# Mutating a minibinder against an Actinoplanes SHOCT domain-containing protein

The target is a SHOCT domain-containing protein from Actinoplanes, or possibly one domain of it: MTSDDGMTLPDHCVRALDKARRNGLDVTGTLAAAHTRDGGAELYLLVYPDRLELASTGNLMRTGAGRERIPLTDITSVTARDRLFRSSLEIGVGGHMVSFTTDRPTAAYLADLIDRRRTAAPDTSALLHKLAELHAAGLLTDAEYAAKRATILDR

The starting design is a 92-residue minibinder: GLEEMIKKIQNFNREQAIEAGKIMDKYLSDVLDFLEENGDEKDKKILDELIEYFYGEDVDFPENEEELKLAREMLVKYAILFDRYQKLKAQQ

Computed backbone of the complex, before any changes:
């Protein structure tokens, strides 16, 4: 099974997505997922193109939609740290650390995916934003804007 | 069998415990998920102890003898559950 960007998901990542679906979580648009346990609750980390979401089926994790959202732009670091058993996916968010323990292949995969998406998305968005500013300032014709925009999106 | 594996685990040094943890991690989710649905009360008591250890904050690599003793105890409990998992799966 592959994610929307064509990468092959680890088996336990596929399992986490399936488990989340069976437990009634809407995972539409999710690139990858992980499952963990904390104090008798089952927790899910869901990776989207622009954000992470933390969800619980045993205890509600409160966010505006009943799920905690973490924009990728708020993430300052992400690493997978192997432990005696499992790995801790450690995510720096503002001034605090979110730790999510899961199997080693899934933690490694998610650390790489999250790190790549948090660093890549601003570059494309920053280029598109700058291009839109130039266009609004009258420095590009409509044709120039459309051509340059297509080039940025195709890179 | 199980008794022989328990004896081996009880004599693990740090490097052996680390390697065993790496191997056991591969099957851990399968064992836990299965025994939560299919285990008896004794299985579930051991399972709860292991969940607290495996997903808890105190599961770094053992750095001293006290931590190594705890790691061995948890590896033994995992071996017991893995044996139960295999036996119950064989009955299905």
């Amino acid at each position: 099974m592959t994610s929307d960007d064509g990468m092959t998901l680890p088996d336990h990542c596929v399992r986490a997505l399936d488990k989340a679906r069976r437990n009634g979580l809407d995972v539409t648009g999710t690139l990858a997922a992980a499952h963990t346990r904390d104090g008798g609750a089952e927790l899910y980390l869901l990776v989207y193109p622009d954000r992470l979401e933390l969800a619980s089926t045993g205890n509600l994790m409160r966010t505006g939609a009943g799920r905690e959202r973490i924009p990728l732009t708020d993430i300052t670091s992400v690493t997978a740290r192997d432990r005696l058993f499992r790995s801790s996916l450690e995510i720096g968010v503002g001034g605090h650390m979110v730790s999510f323990t899961t199997d080693r292949p899934t933690a490694a995969y998610l650390a790489d995916l999250i790190d790549r998406r948090r660093t890549a998305a601003p570059d494309t968005s920053a280029l598109l934003h700058k291009l839109a500013e130039l266009h609004a300032a009258g420095l590009l014709t409509d044709a120039e804007y459309a051509a340059k925009r297509a080039t940025i999106l195709d890179r | 069998g199980l008794e022989e594996m328990i004896k081996k685990i009880q004599n693990f040094n740090r490097e052996q415990a680390i390697e065993a943890g790496k191997i056991m991690d591969k099957y851990l989710s399968d064992v836990l998920d299965f025994l939560e649905e299919n285990g008896d009360e004794k299985d579930k008591k051991i399972l709860d102890e292991l969940i607290e250890y495996f997903y808890g904050e105190d599961v770094d690599f053992p750095e001293n003898e006290e931590e190594l003793k705890l790691a061995r105890e948890m590896l033994v409990k995992y071996a017991i559950l893995f044996d139960r998992y295999q036996k119950l799966k064989a009955q299905q």

The site on the target is rich in positive charge. Helices supply His12, Arg15, Lys19, Arg104 and Pro105, while strands supply Thr36, Arg37, Glu42, Arg81, Asp82 and Thr101. Loops add Asp103 and a stretch in which hydrophobic Leu84 and Phe85 sit between Arg83 and Arg86. The binder meets this surface mainly with helix 2, helix 3 and the loop that follows them.

All structures and binding outcomes here are computed, and none has been measured. Each mutant is made from, and compared with, the working design, meaning the best design so far.

## 1. What does F61G do in the binder's loop?

Result: F61G is a far poorer predicted binder, and the working design stays as it is.

Binder Phe61 rests against the target's Asp82, Arg83 and Leu84, whereas glycine only grazes Leu84. Further away, binder Asp25 loses hydrogen bonds and packing with target Arg86. Removing the ring probably both uncovers the target's surface and loosens the binder's loop.

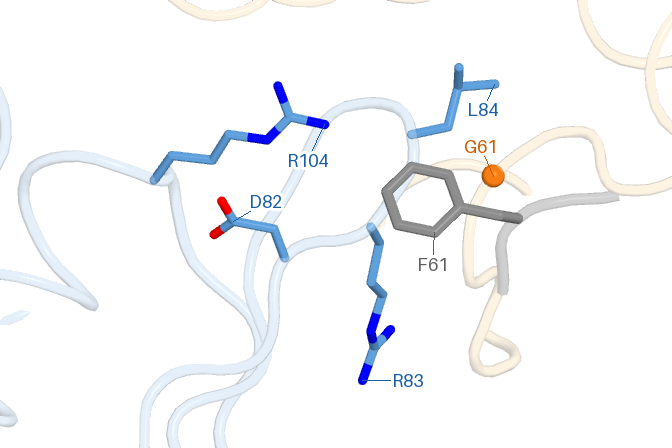
F61G, with the old side chain in gray, the new residue in orange and target Asp82, Arg83, Leu84 and Arg104 in blue. Throughout, dashed lines are the polar contacts of just the one model drawn; a bond that most other predictions lack is treated as absent in the text.

## 2. How does Y55D fare in helix 3?

Result: Predicted affinity is lower with Y55D, so tyrosine stays.

Binder Tyr55 lies against target Arg37, Arg86 and Thr101 and hydrogen-bonds to Arg86. Aspartate might seem a natural partner for those arginines, but it loses these contacts and ends up near target Asp38. Lost packing and repulsion between the acids are both plausible causes.

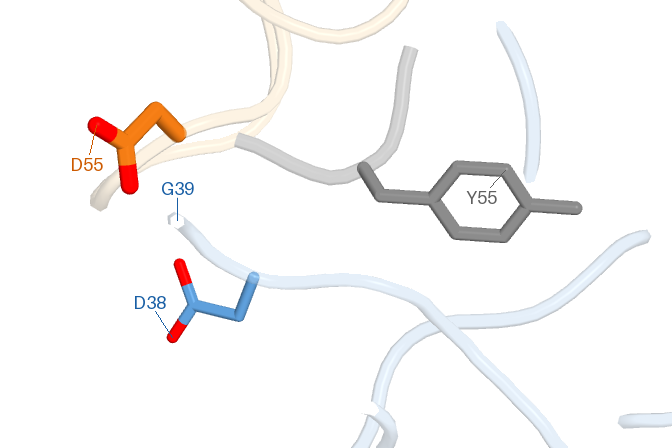
Y55D near target Asp38 and Gly39, with the old binder laid onto the new pose.

## 3. What happens when I18Y, S29Q and E36Y come together?

Result: I18Y, S29Q and E36Y make a much poorer predicted binder, and none is kept.

All three sit in binder helix 2. Beforehand, Ile18 brushes target Leu84, Ser29 hydrogen-bonds to target Arg86, and Glu36 forms a salt bridge with target Arg37. The mutant cannot be placed reliably on the target, so its contacts are unknown and no one substitution can be blamed.

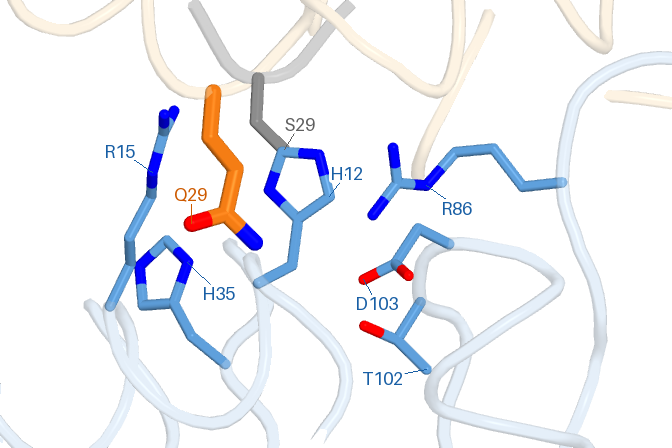
S29Q among target residues including His12, Arg15, Arg86 and Asp103.

## 4. What is the effect of V59G in the loop?

Result: V59G is a better predicted binder and becomes the working design.

The backbone of binder Val59 hydrogen-bonds to target Arg83. Gly59 instead makes a backbone-to-backbone hydrogen bond with target Leu84. Glycine can adopt angles that valine resists, which may let the two loops fit together. Other contacts shift as well: binder Asp25 and Leu28 now touch target Phe85, while binder Tyr53 leaves it.

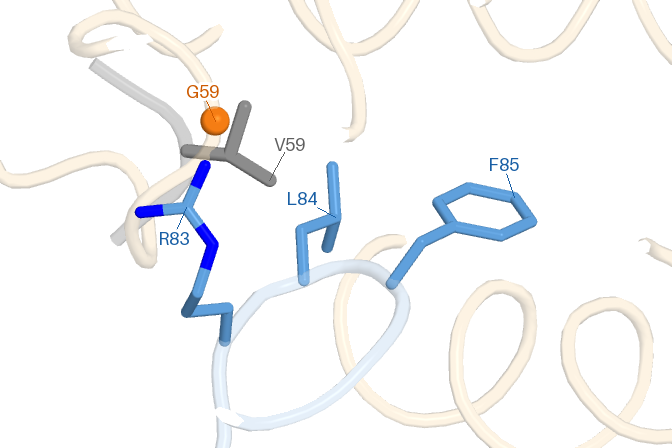
V59G beside target Arg83, Leu84 and Phe85.

## 5. How does Y55W compare with the working design?

Result: With Y55W, predicted affinity is lower, and the substitution is dropped.

In binder helix 3, Trp55 still touches target Arg86 and Thr101 and adds a hydrogen bond to Thr36. It gives up tyrosine's hydrogen bond to target Arg86 and its packing against Thr36 and Arg37. An aromatic ring alone seems insufficient here, and tyrosine's shape and hydroxyl may both matter.

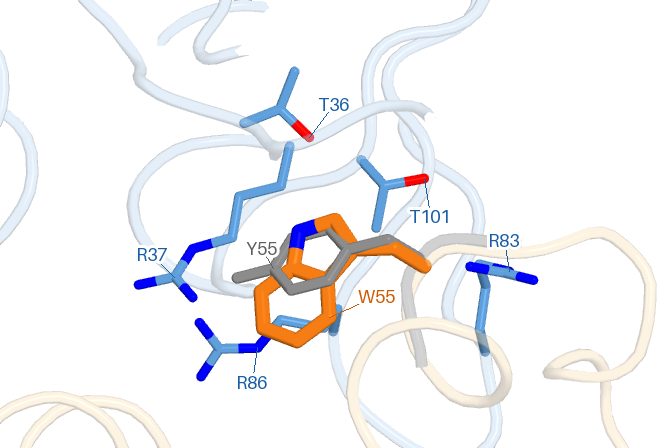
Y55W with target Thr36, Arg37, Arg83, Arg86 and Thr101.

## 6. What does F54V do in helix 3?

Result: Predicted affinity is higher with F54V, which joins V59G in the working design.

Like the phenylalanine it replaces, binder Val54 touches target Phe85 and hydrogen-bonds through its backbone to target Arg83. The difference lies nearby, where binder Leu50 and Tyr78 now reach target Phe85 and binder Leu75 reaches target Leu84. The smaller side chain probably lets helices 3 and 4 close around this hydrophobic pair.

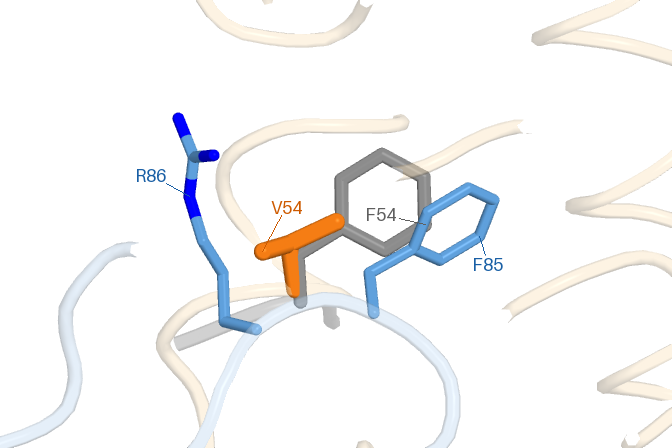
F54V next to target Phe85 and Arg86.

## 7. How does the loop respond to F61I?

Result: F61I leaves predicted affinity about the same, and the working design keeps Phe61.

Binder Ile61 maintains contact with target Asp82 and Arg83, though not with Leu84. Set beside the glycine mutant, this suggests that the position needs hydrophobic bulk but can do without an aromatic ring.

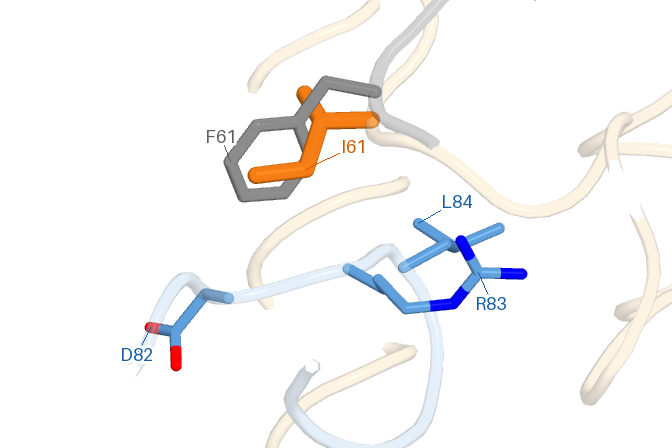
F61I alongside target Asp82, Arg83 and Leu84.

## 8. What follows from V54L in helix 3?

Result: V54L is a poorer predicted binder, so valine remains.

Binder Leu54 keeps valine's contacts with target Arg83 and Phe85. However, binder Asp25 and Leu50 lose touch with target Phe85, and binder Leu75 with target Leu84. Leucine and phenylalanine both trail valine, which suggests that larger side chains here hold their neighbours away from the target.

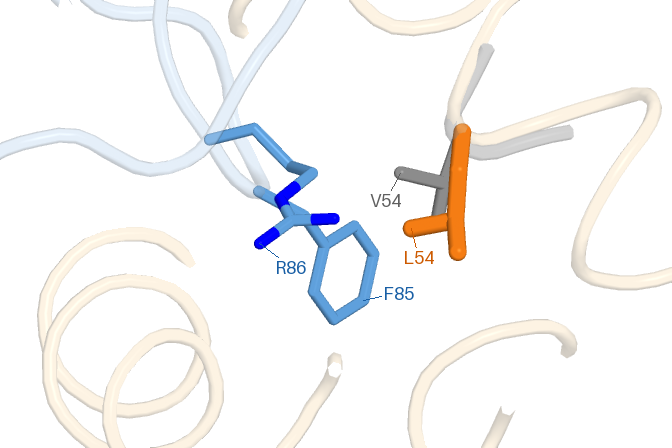
V54L next to target Phe85 and Arg86.

## 9. What do I18L, M24S and S29D do in helix 2?

Result: Together, I18L, M24S and S29D give a better predicted binder, and all three enter the working design.

Binder Leu18 only skims target Leu84, as isoleucine does, and binder Ser24 keeps methionine's contact with target Phe85. More changes at binder position 29, where serine's hydrogen bond to target Arg86 becomes a salt bridge. Asp29 also gains packing and hydrogen bonds with target His12 and Arg15, the latter through backbone.

An acid plausibly suits this basic patch, despite nearby target Asp103. Still, no mutant isolates S29D, so the credit belongs to the group.

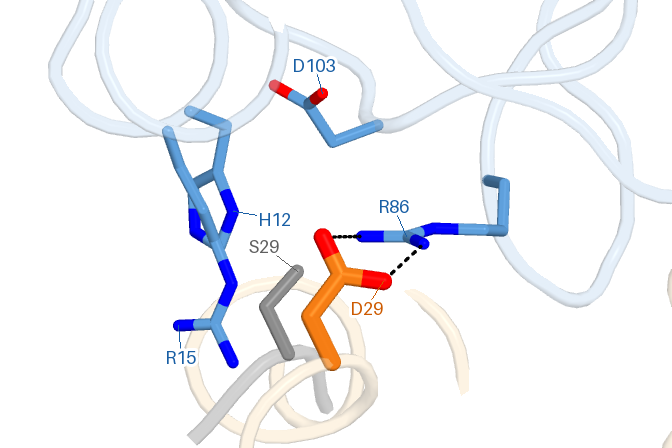
S29D with target His12, Arg15, Arg86 and Asp103.

## 10. How does D33E fare in helix 2?

Result: Predicted affinity is essentially unchanged by D33E, which is not carried forward.

Binder Asp33 forms salt bridges with target Arg15, Lys19 and Arg37. The longer glutamate keeps the first two, so the link to Arg37 appears dispensable while the others hold.

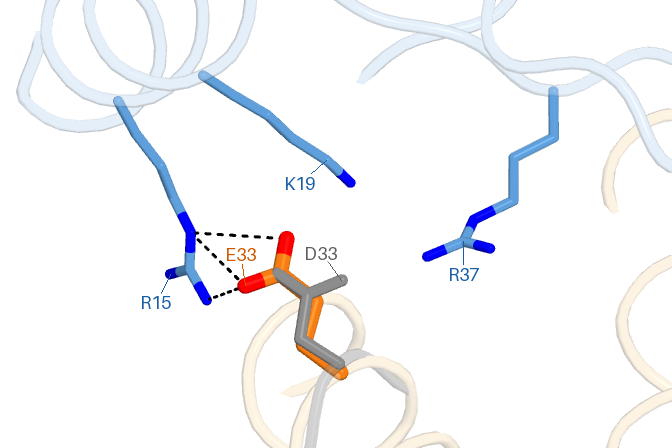
D33E with target Arg15, Lys19 and Arg37.

## 11. What does L75M do in helix 4?

Result: L75M is a comparable predicted binder, and leucine stays.

Binder Leu75 touches target Phe85, and the more flexible methionine reaches target Leu84 too. The added contact brings no clear benefit, so either hydrophobic side chain seems adequate.

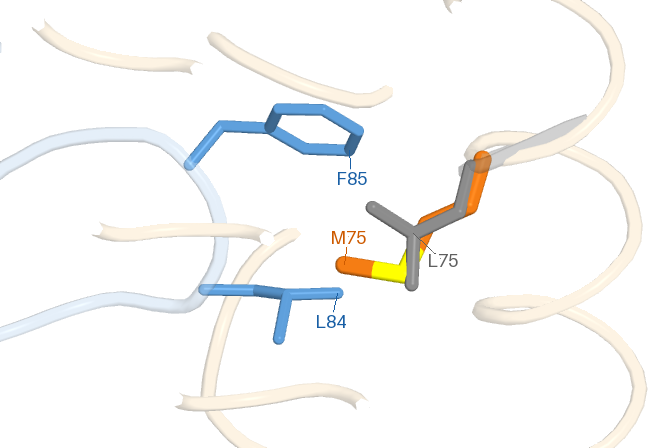
L75M beside target Leu84 and Phe85.

## 12. What comes of combining L28R, D33M and Y53G?

Result: Predicted affinity is far lower with L28R, D33M and Y53G, and all three are set aside.

In the working design's helix 2, Leu28 leans on target Arg86, and Asp33 pairs with target Arg15, Lys19 and Arg37. In helix 3, Tyr53 covers target Leu84 and Phe85. The mutant yields no trustworthy model of the complex. Adding positive charge near arginine, removing an acid and putting glycine in a helix could each hurt, but their effects cannot be separated.

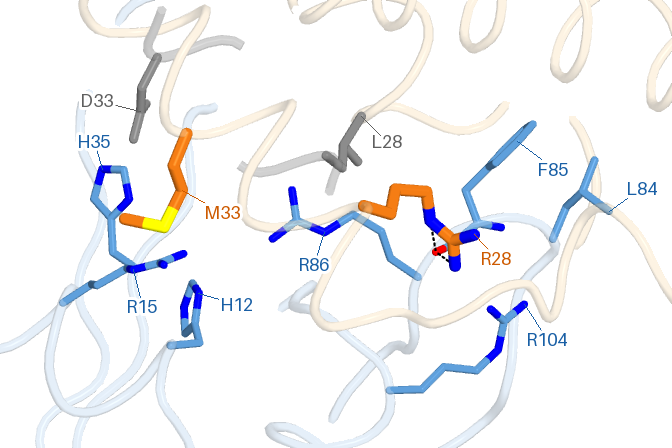
D33M and L28R with target residues including Arg15, Leu84, Phe85 and Arg86.

## 13. What is the effect of K22Y in helix 2?

Result: K22Y makes little difference to predicted affinity, so the working design retains lysine.

Binder Lys22 and its tyrosine replacement both lie against target Arg104. Since trading a positive charge for a neutral ring changes so little, this position appears permissive.

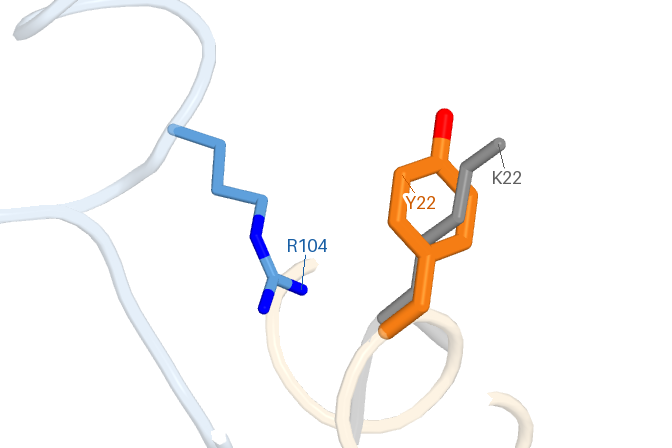
K22Y beside target Arg104.

## 14. How does helix 2 respond to E36D?

Result: The E36D mutant has about the same predicted affinity and is not adopted.

At binder position 36, either acid forms a salt bridge with target Arg37 while sitting near target Glu42. Shortening the side chain seems to preserve the balance of attraction and repulsion.

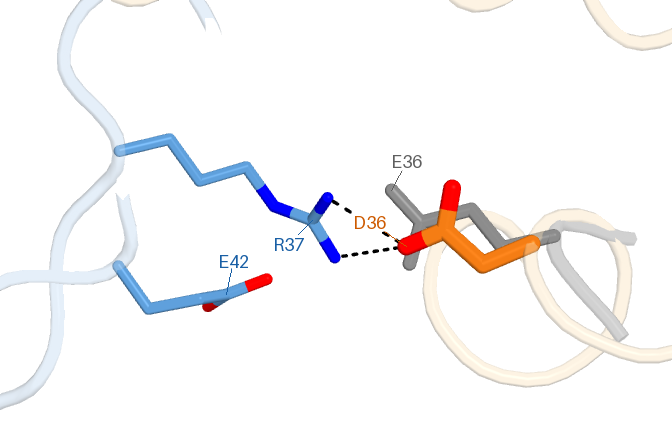
E36D with target Arg37 and Glu42.

## 15. How do D30Q, Y55W and M74Y fare together?

Result: The mutant with D30Q, Y55W and M74Y is a poorer predicted binder, leaving the working design in place.

In binder helix 2, Gln30 touches target Arg15 but lacks aspartate's salt bridge. In helix 3, Trp55 hydrogen-bonds to target Thr36 and the backbone of target Thr101, yet again loses the bond to target Arg86. In helix 4, position 74 hardly reaches target Phe85 with either residue. The outcome agrees with Y55W alone, although the other substitutions may contribute.

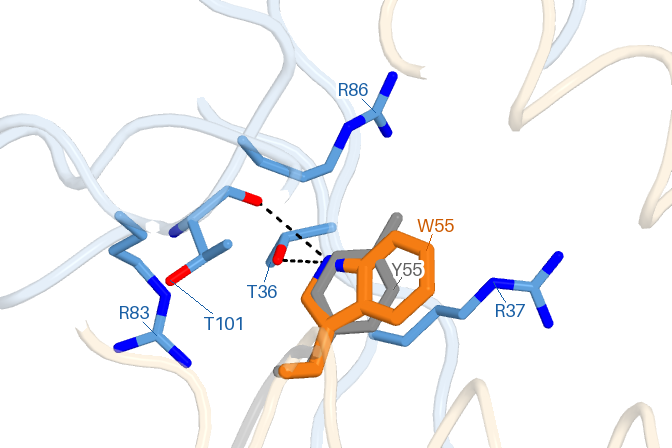
Y55W among target Thr36, Arg37, Arg83, Arg86 and Thr101.

## 16. What happens with D25N, Y55Q and D60Y?

Result: D25N, Y55Q and D60Y give much lower predicted affinity, and none is retained.

In binder helix 2, Asn25 gains a hydrogen bond to target Asp103 but loses the salt bridge and backbone hydrogen bond to target Arg86. In helix 3, Gln55 finds new hydrogen bonds but also lets go of target Arg86. In the loop, Tyr60 replaces salt bridges to target Arg81 and Arg83 with packing and a hydrogen bond. The new contacts apparently cannot offset the lost charge pairs and tyrosine packing, though each substitution's share is unknown.

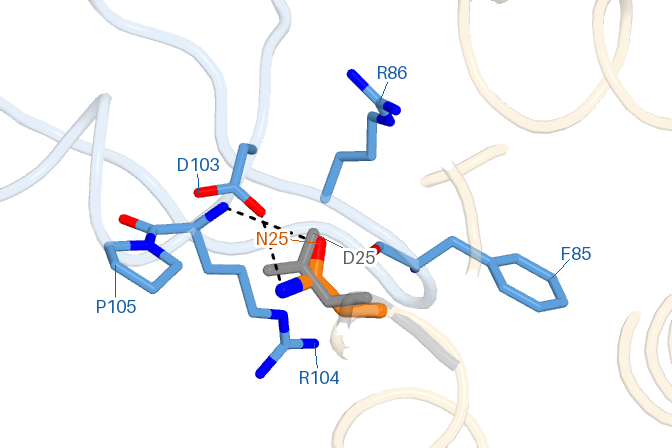
D25N with target Phe85, Arg86, Asp103, Arg104 and Pro105.

## What does this target want from a binder?

The best design overall is mutant 9, a far better predicted binder than the start, with a confidently modelled interface. It carries I18L, M24S, S29D, F54V and V59G: GLEEMIKKIQNFNREQALEAGKISDKYLDDVLDFLEENGDEKDKKILDELIEYVYGEDGDFPENEEELKLAREMLVKYAILFDRYQKLKAQQ

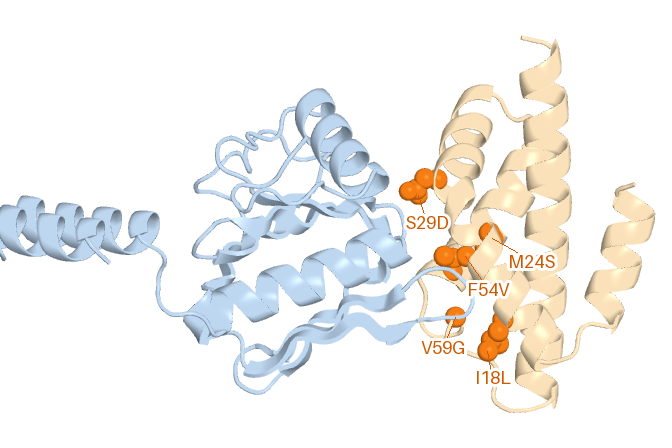
The whole final complex, with the target in pale blue, the binder in pale orange and side chains that differ from the start as orange spheres.

The predictions favor an acidic face on binder helix 2. Asp25 and Asp29 pair with target Arg86, while binder Asp30, Asp33 and Glu36 engage the patch of target Arg15, Lys19 and Arg37. Either acid serves at positions 33 and 36. In the binder's loop, Asp60 extends the pattern to target Arg81 and Arg83. Every mutant that removes one of these charges has lower predicted affinity, although each also carries other substitutions.

Around target Leu84 and Phe85, the predictions favor a roomy, mostly hydrophobic cradle, with a compact valine at binder position 54 accompanied by Leu50, Tyr53, Tyr78 and leucine or methionine at 75. They also favor tyrosine at binder position 55 to hydrogen-bond with target Arg86, glycine at 59 to meet the target's backbone, and a bulky hydrophobic residue at 61.

The changes they disfavor in the binder are leucine or phenylalanine at 54, aspartate or tryptophan at 55, and above all the loss of the side chain at 61.